Engineer: The target is a DUF1330 domain-containing protein from an unclassified Methylobacterium, with this sequence: MSVYVLIDLDVHDPEVFAEYVAKVGPLIIQYGGKVVATDPEPELYEGDWAPSLVVVLEFETRAAVRAFYDAPEYQPIRAIRINSATSNGLIAVGR

The starting design is a 118-residue nanobody: QVQLQESGGGLVQAGGSLRLSCAASGSDSSFYMAGWYRQAPGKEREFVAAILSNGRTYYADSVKGRFTISRDNAKNTVYLQMNSLKPEDTAVYYCAVILLDDILPLYWGQGTQVTVSS

Here is the predicted structure of the unmutated complex.
């Protein structure tokens, strides 16, 4: 079974965001994640959601997602993301 | 294998101009972001300019009004036009890209030397 992490990112500081990407990539892989979709212009079919860059990650379990998100080494990296992009949604889907 | 090849560096007198190019090969993916960074001897690498997939551009304060970033999507190439060069612009300039198809790796070029004499 797989767990998917959906992330909606509106990047406003590309200098800092590039630093985030360089640092978070190896960590996601270390915790067993991989990118399965990326779309900078998602197509809206219904509703009022206006996403910007949508990234979908896949992990094996919710425990793996929590281990990644709560990892001490992720916390300073997460701060870089928050300073460079606005997340309008970050959720884990699946059991 | 994704490879970035910078060109256009060299020696120029203060007030002069150079145009840097960075061409990507080994992938058909478009860029989500392409940019330029620079590093002078004994200093940390610093941001110069970036262009996003939606065409928006960003510049460090030290280069605004003098440098222009652009790209050619058909060639997967990004350019940096550097005008009114100053000795303080002397550095190795690096191209960096984030690919749209796999956003996790940040790819770097090998760098090109820009030297501005007074």
């Amino acid at each position: 079974m797989s767990v998917y992490v959906l992330i909606d990112l509106d990047v406003h500081d590309p200098e800092v965001f590039a630093e985030y990407v360089a640092k978070v990539g190896p960590l996601i892989i270390q915790y067993g994640g991989k990118v399965v979709a990326t779309d900078p212009e998602p197509e809206l079919y219904e509703g009022d959601w206006a996403p910007s860059l949508v990234v979908v990650l896949e992990f094996e379990t919710r425990a793996a997602v929590r281990a990644f998100y709560d990892a001490p080494e992720y916390q300073p990296i997460r701060a870089i993301r928050i300073n460079s992009a606005t997340s309008n949604g970050l959720i884990a889907v699946g059991r | 294998q994704v490879q970035l090849q910078e060109s256009g560096g060299g020696l120029v007198q203060a007030g002069g101009s150079l145009r840097l190019s960075c061409a990507a090969s080994g992938s058909d993916s478009s860029f989500y972001m392409a940019g330029w960074y620079r590093q002078a001897p004994g200093k940390e690498r610093e941001f110069v300019a970036a262009i996003l997939s939606n065409g928006r551009t960003y510049y460090a304060d030290s280069v605004k009004g003098r440098f222009t970033i652009s790209r050619d999507n058909a060639k997967n190439t990004v350019y940096l036009q550097m005008n009114s060069l100053k000795p303080e612009d002397t550095a190795v300039y690096y191209c960096a890209v984030i690919l749209l198809d796999d956003i996790l790796p940040l790819y770097w070029g090998q760098g090109t030397q820009v030297t501005v004499s007074s």

How does it sit on the target?

Analyst: The prediction gives it no settled position, so none of its residues has dependable contacts. Every structure here is computed, and so is every verdict on binding; nothing is measured. Numbering runs sequentially along each chain, with no antibody scheme.

Engineer: What is the predicted net effect of histidine in place of Tyr58 in the binder's CDR2, with proline in place of Ile98 in CDR3?

Analyst: A net loss in predicted binding. The variant has no settled position either. Proline may restrict the base of the loop, but no contacts support that guess.

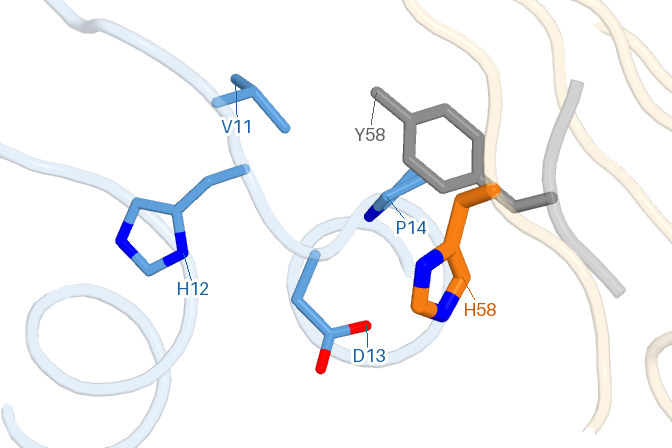
Histidine replaces Tyr58 near target Val11, His12, Asp13 and Pro14, with the old side chain gray, the new one orange and target residues blue. Each close-up shows one of several predicted models, with close polar atoms joined by dashes; the text counts only contacts that most of the models share.

Engineer: How does binding shift with threonine in place of Ile103 and isoleucine in place of Leu104, both in CDR3?

Analyst: It is predicted to shift downward. Threonine makes the loop less hydrophobic, but with no reliable placement, the cause stays open.

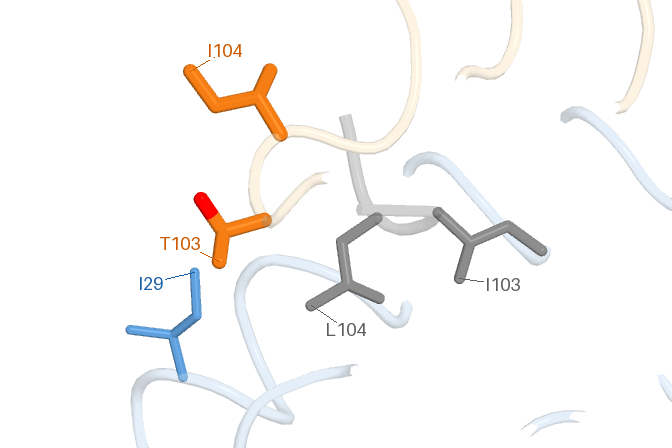
Threonine replaces Ile103 and isoleucine replaces Leu104 near target Ile29, with the old binder laid onto the new pose.

Engineer: Claim: methionine in place of CDR3's Leu100, with valine in place of Ile103, makes a better binder. Do you agree?

Analyst: I disagree; it is modelled to bind worse. Both changes stay hydrophobic, and there is still no dependable interface to explain the drop.

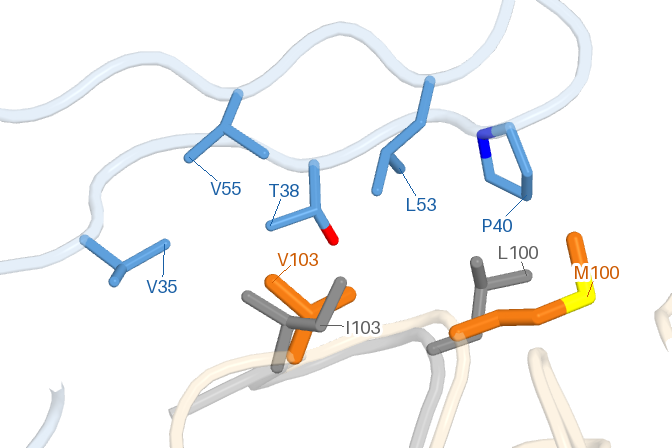
Valine replaces Ile103 and methionine replaces Leu100 near target Val35, Thr38, Pro40, Leu53 and Val55.

Engineer: Would it bind less well with methionine in place of CDR2's Leu52, isoleucine in place of Tyr58 and histidine in place of Leu104?

Analyst: Yes, less well in the prediction. Its position remains uncertain and the changes cannot be separated. The starting sequence stays the working design.

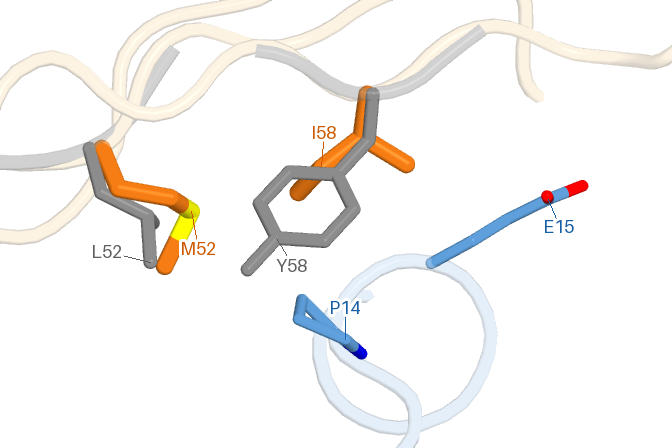
Isoleucine replaces Tyr58 and methionine replaces Leu52 near target Pro14 and Glu15, with the old binder laid onto the new pose.

Engineer: Briefly, what does phenylalanine in place of both Tyr58 and Ile103 do to binding?

Analyst: It improves predicted binding, and this becomes the working design. The binder now has a defined position: Phe58 rests against target His12 and Pro14, and Phe103 against target Phe17, Val21, Thr38 and Leu53. A large nonpolar ring plausibly anchors CDR3 in that mostly hydrophobic patch between helix and strands, though neither change is isolated.

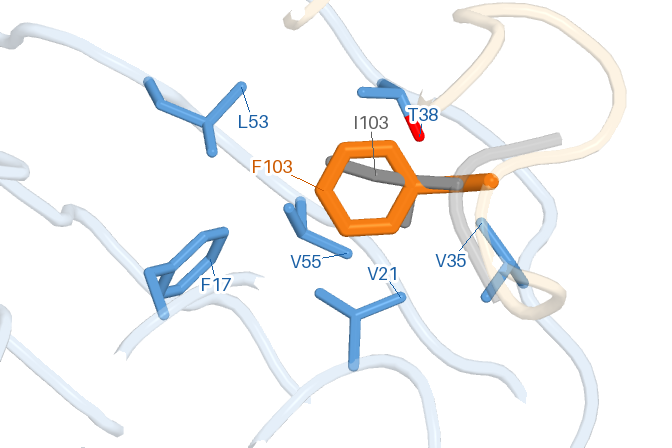
Phenylalanine replaces Ile103 among target Phe17, Val21, Val35, Thr38, Leu53 and Val55.

Engineer: Binder Phe58 meets target His12 and Pro14, and Leu100 meets target Pro40. Are threonine in place of Phe58 and aspartate in place of Leu100 tolerated?

Analyst: No, predicted affinity is lost, along with the defined position. Removing a ring could cost packing, and a charge may be unwelcome beside the target's nonpolar proline.

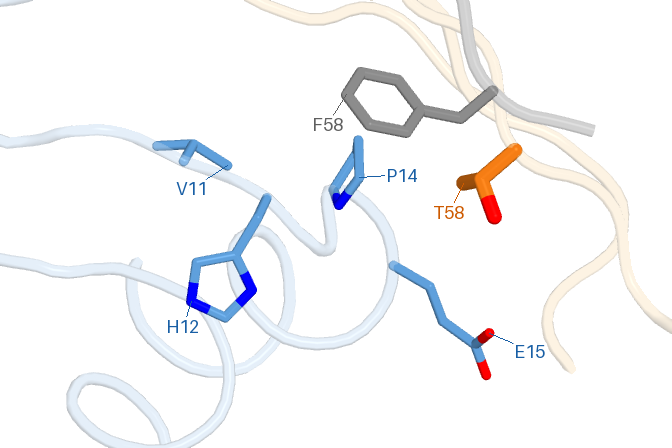
Threonine replaces Phe58 near target Val11, His12, Pro14 and Glu15.

Engineer: What is the net effect of leucine in place of Phe58, with methionine in place of CDR3's Leu106, which touches target Ala18?

Analyst: A large net loss in modelled binding, with no reliable placement. Both replacements are hydrophobic, so shape may matter: leucine lacks a flat face to lay against Pro14, and methionine is more flexible than leucine.

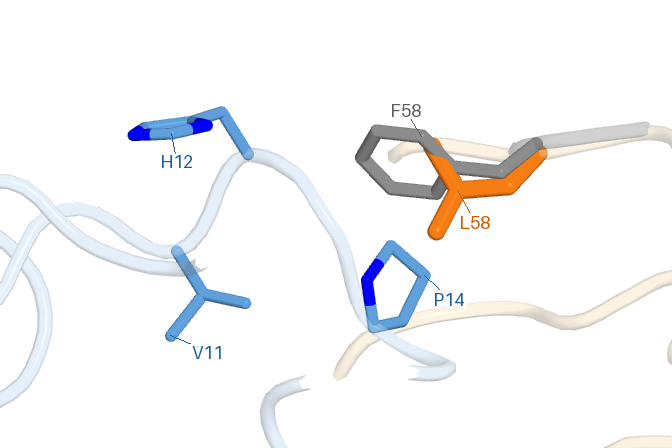
Leucine replaces Phe58 near target Val11, His12 and Pro14, with the variant laid onto the earlier design's pose.

Engineer: In CDR2, binder Ser53 touches target Pro40, while Phe103 fills the hydrophobic patch. How does binding shift with asparagine in place of Ser53 and isoleucine in place of Phe103?

Analyst: Downward, in the prediction, and the position becomes uncertain. Isoleucine, branched near the backbone, may fit the patch poorly, though the bulkier asparagine could contribute.

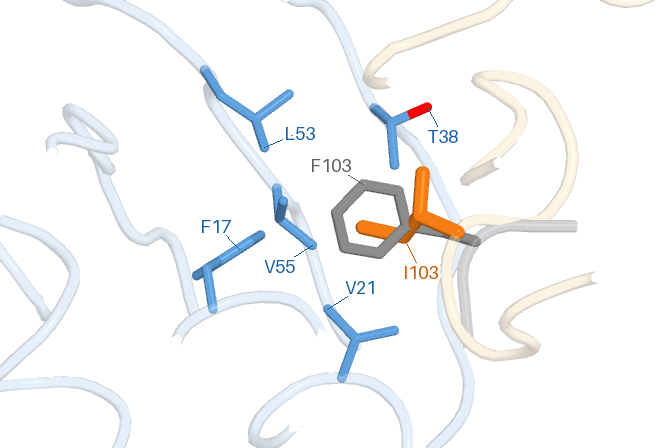
Isoleucine replaces Phe103 near target Phe17, Val21, Thr38, Leu53 and Val55.

Engineer: Take the residues facing Pro14, Pro40 and the patch. Claim: leucine in place of Phe58, isoleucine in place of Leu100 and aspartate in place of Phe103 bind better. Agree?

Analyst: Disagree; predicted binding is far worse, with no settled arrangement. Burying aspartate among hydrophobic side chains should be costly, but the ring at 58 is also gone.

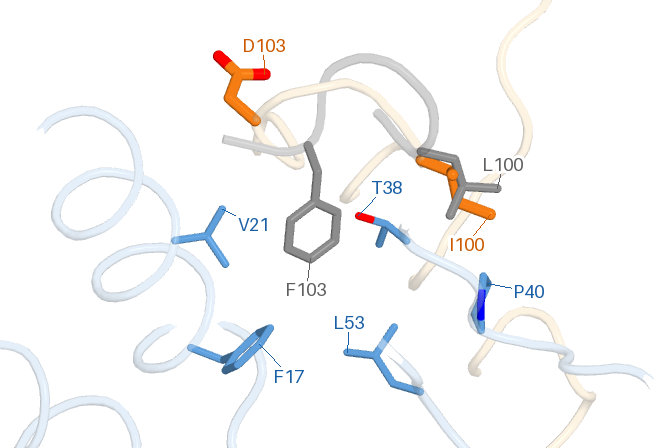
Aspartate replaces Phe103 and isoleucine replaces Leu100 near target Phe17, Val21, Thr38, Pro40 and Leu53.

Engineer: Would it bind less well with leucine in place of Phe58, beside Pro14, and methionine in place of Phe103, in the patch?

Analyst: Yes, far less well as modelled, and it again lacks a dependable position. Leucine at 58 recurs in these steep drops, making it a suspect, although it never appears alone.

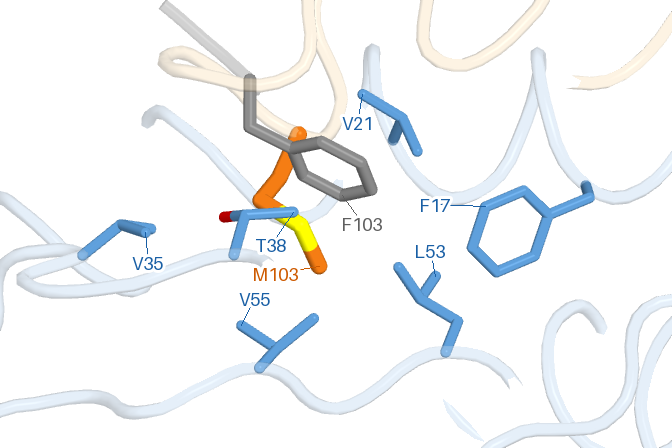
Methionine replaces Phe103 near target Phe17, Val21, Val35, Thr38, Leu53 and Val55, with the variant laid onto the earlier design's pose.

Engineer: In CDR2, Arg56 forms a salt bridge with target Asp10 and a hydrogen bond to the Val11 backbone. What does asparagine in place of Arg56 do, with tyrosine in place of Phe58, which meets His12 and Pro14?

Analyst: It has essentially no effect on predicted binding, so the working design stays. Asn56 makes no lasting contact, and Tyr58 keeps Pro14 but not His12. The salt bridge appears dispensable, and either ring seems to serve at 58.

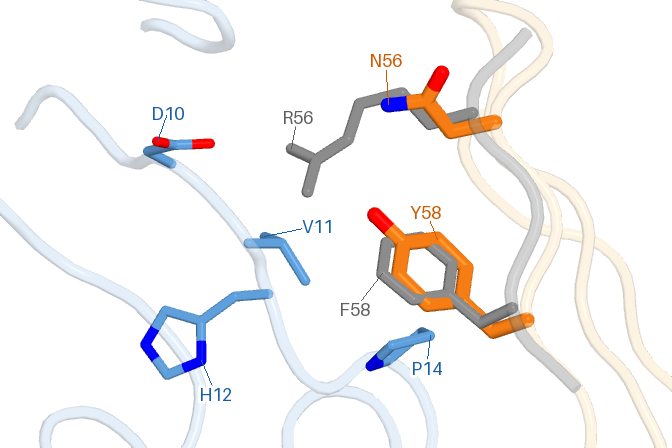
Tyrosine replaces Phe58 and asparagine replaces Arg56 near target Asp10, Val11, His12 and Pro14.

Engineer: Binder Leu52 grazes target Val11 and Pro14, Leu104 meets Gly25 and Val35, and Leu106 meets Ala18. Are tyrosine in place of Leu52, threonine in place of Leu104 and alanine in place of Leu106 tolerated?

Analyst: No, predicted affinity falls sharply, and no clear placement survives. The smaller CDR3 side chains probably cover less of the target's helix, and tyrosine may crowd CDR2.

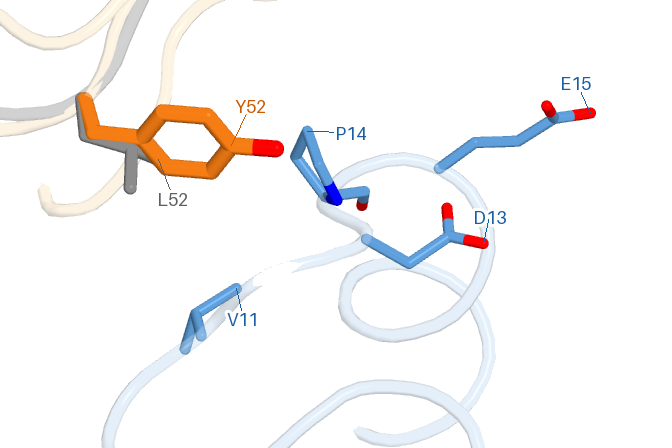
Tyrosine replaces Leu52 near target Val11, Asp13, Pro14 and Glu15, with the variant laid onto the earlier design's pose.

Engineer: In CDR1, Tyr32 lies against target Phe17, Pro40 and Leu53. What is the net effect of serine in place of Tyr32, with tyrosine in place of Leu104, beside Gly25 and Val35?

Analyst: A large predicted loss, leaving the position unresolved. Serine cannot cover what the ring at 32 does, and the new hydroxyl at 104 may suit its nonpolar surroundings poorly.

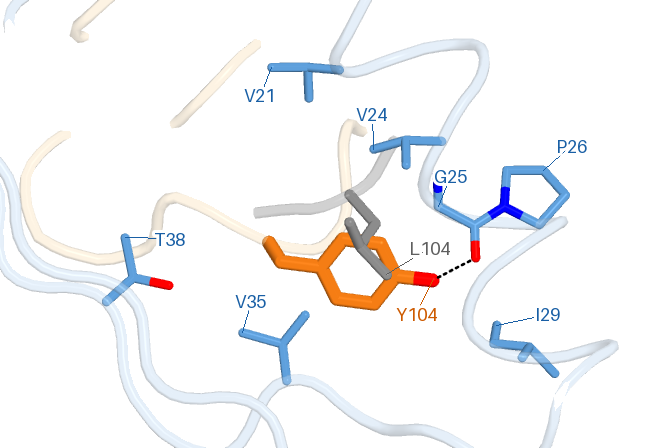
Tyrosine replaces Leu104 near target Val21, Val24, Gly25, Pro26, Ile29, Val35 and Thr38.

Engineer: Also in CDR1, Ser30 has no lasting target contact, while Met33 touches target Pro14 and Ala18. How does binding shift with proline in place of Ser30 and glutamine in place of Met33?

Analyst: It shifts strongly upward in the prediction, and both changes enter the working design. Gln33 still rests on Pro14 and adds a hydrogen bond to its backbone, which methionine's side chain cannot donate. Pro30 makes no steady contact but may stiffen the loop, so the credit cannot be divided.

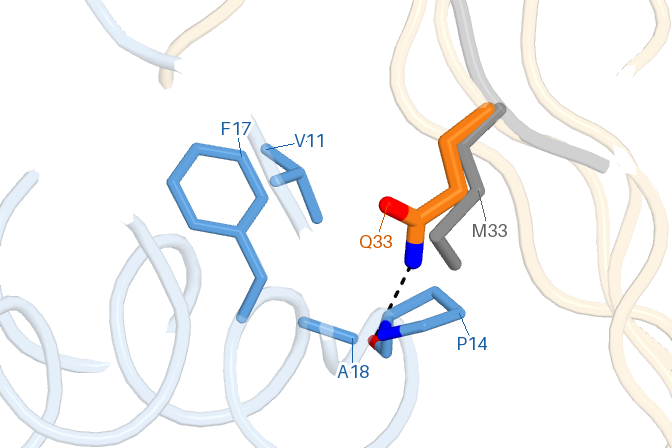
Glutamine replaces Met33 near target Val11, Pro14, Phe17 and Ala18.

Engineer: Now Leu100 touches target Pro40 and hydrogen-bonds through its backbone to Thr38, and Phe103 meets target Phe17, Val35, Thr38, Leu53 and Val55. Claim: aspartate in place of Leu100 and leucine in place of Phe103 bind better. Agree?

Analyst: Disagree; it is computed to bind far worse. Asp100 keeps the same contacts, while Leu103 retains only Thr38, Leu53 and Val55. Binder Ser53 also loses Pro40, and Leu104 loses target Ile28. Either the thinner packing or a charge shielded from water could be responsible.

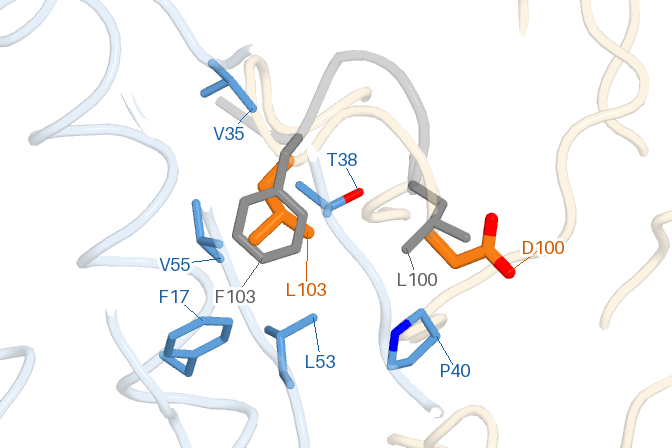
Leucine replaces Phe103 and aspartate replaces Leu100 near target Phe17, Val35, Thr38, Pro40, Leu53 and Val55.

Engineer: CDR3's Pro105 only brushes target Val21. Would it bind less well with alanine in place of Pro105, tyrosine in place of Phe58 by His12 and Pro14, and leucine in place of Phe103 in the patch?

Analyst: No, it is expected to bind better, and all three changes join the working design. Tyr58 keeps Pro14, Leu103 meets Thr38, Leu53 and Val55, and Ala105 still just brushes Val21. Elsewhere, binder Ile98 gains target Ala18 and Leu104 gains Ile29, so removing proline may let CDR3 settle closer. Since leucine can serve at 103, Asp100 looks the likelier cause of the previous drop.

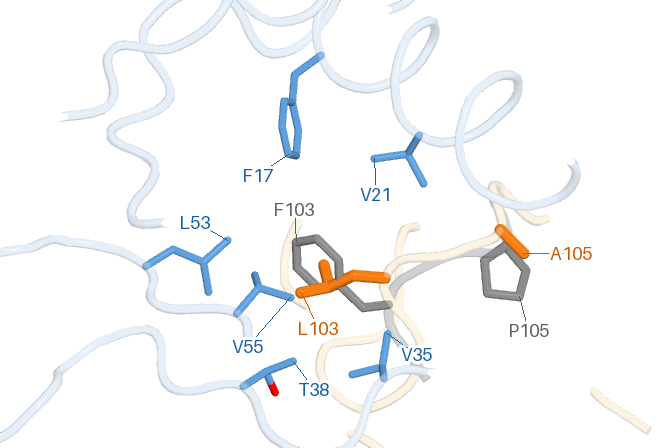
Leucine replaces Phe103 and alanine replaces Pro105 near target Phe17, Val21, Val35, Thr38, Leu53 and Val55.

Engineer: Gln33 and Tyr58 both rest on target Pro14, and Gln33 bonds to its backbone. What do valine in place of Gln33 and threonine in place of Tyr58 do?

Analyst: They greatly impair predicted binding. Both still touch Pro14, as binder Leu52 now does, but the hydrogen bond and the ring are gone. Simply touching the proline seems insufficient.

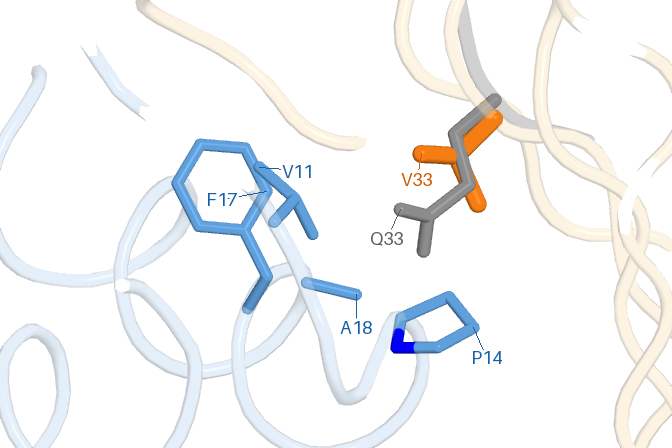
Valine replaces Gln33 near target Val11, Pro14, Phe17 and Ala18.

Engineer: Is leucine in place of the hydrogen-bonding Gln33 tolerated, with valine in place of Ala105, which skims Val21?

Analyst: No, modelled affinity drops. Leu33 touches Pro14 without bonding to it, and Val105 still only skims Val21. The missing hydrogen bond is the likelier cause, although valine could also affect the loop's shape.

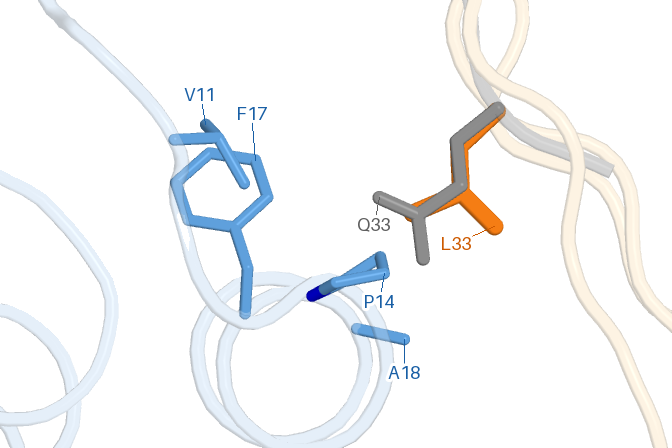
Leucine replaces Gln33 near target Val11, Pro14, Phe17 and Ala18.

Engineer: Tyr58 meets target Pro14; Leu103 meets Thr38, Leu53 and Val55; and Leu104 meets Gly25, Ile28, Ile29 and Val35. What is the net effect of phenylalanine in place of all three?

Analyst: No appreciable net effect is predicted, so the working design stays. Phe58 keeps Pro14, and Phe103 adds target Phe17. Phe104 gives up Gly25 and Ile29 but reaches target Val21, Val24, Val55 and Leu57, while binder Ile98 loses Ala18. The gains and losses may cancel.

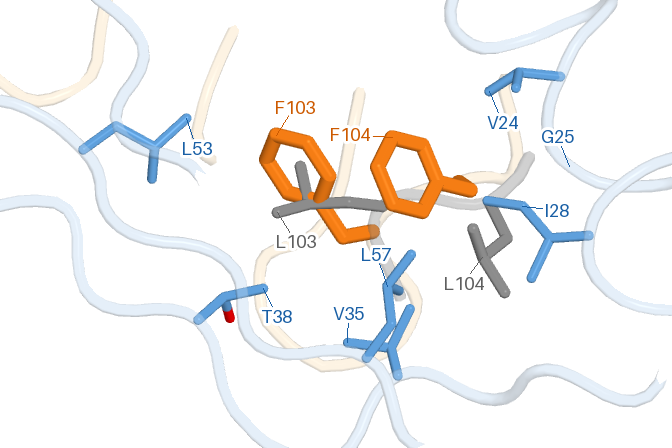
Phenylalanine replaces Leu103 and Leu104 near target Val24, Gly25, Ile28, Val35, Thr38, Leu53 and Leu57.

Engineer: Which design is best overall?

Analyst: The one carrying Pro30, Gln33, Leu103 and Ala105, with the original tyrosine at 58. It has a confidently modelled interface and is predicted to bind far better than the start: QVQLQESGGGLVQAGGSLRLSCAASGSDSPFYQAGWYRQAPGKEREFVAAILSNGRTYYADSVKGRFTISRDNAKNTVYLQMNSLKPEDTAVYYCAVILLDDLLALYWGQGTQVTVSS

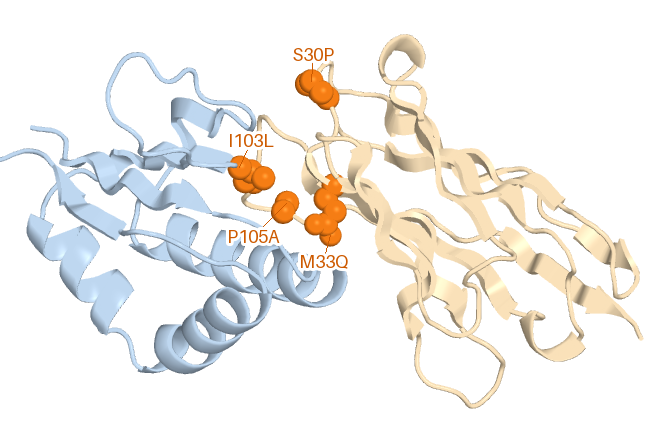
The final complex shows the target in pale blue, the binder in pale orange and the side chains that differ from the start as orange spheres.

Engineer: What does this target want from a binder?

Analyst: The predictions favor hydrophobic CDR3 side chains across its helix and strands. Leucine or phenylalanine suits 103, against target Thr38, Leu53 and Val55, and 104, against Ile28 and Val35. Binder Ile98 and Leu106 cover the helix around Ala18, while Leu100 meets Pro40 and bonds through its backbone to Thr38. In CDR1, Tyr32 spans target Val11, Phe17, Pro40 and Leu53.

Around target Pro14, they favor glutamine at 33 for its backbone hydrogen bond and an aromatic ring at 58. Binder Ala50, Leu52 and framework Phe47 add packing on Pro14, Val11 and Glu15 respectively. Pro30 and Ala105 may help through loop shape, while Arg56's salt bridge seems optional.

They disfavor aspartate at 100 or 103, nonaromatic residues at 58, nonpolar replacements for Gln33, and shrinking Tyr32, Leu104 or Leu106. Since every variant combines changes, each of these preferences is an inference.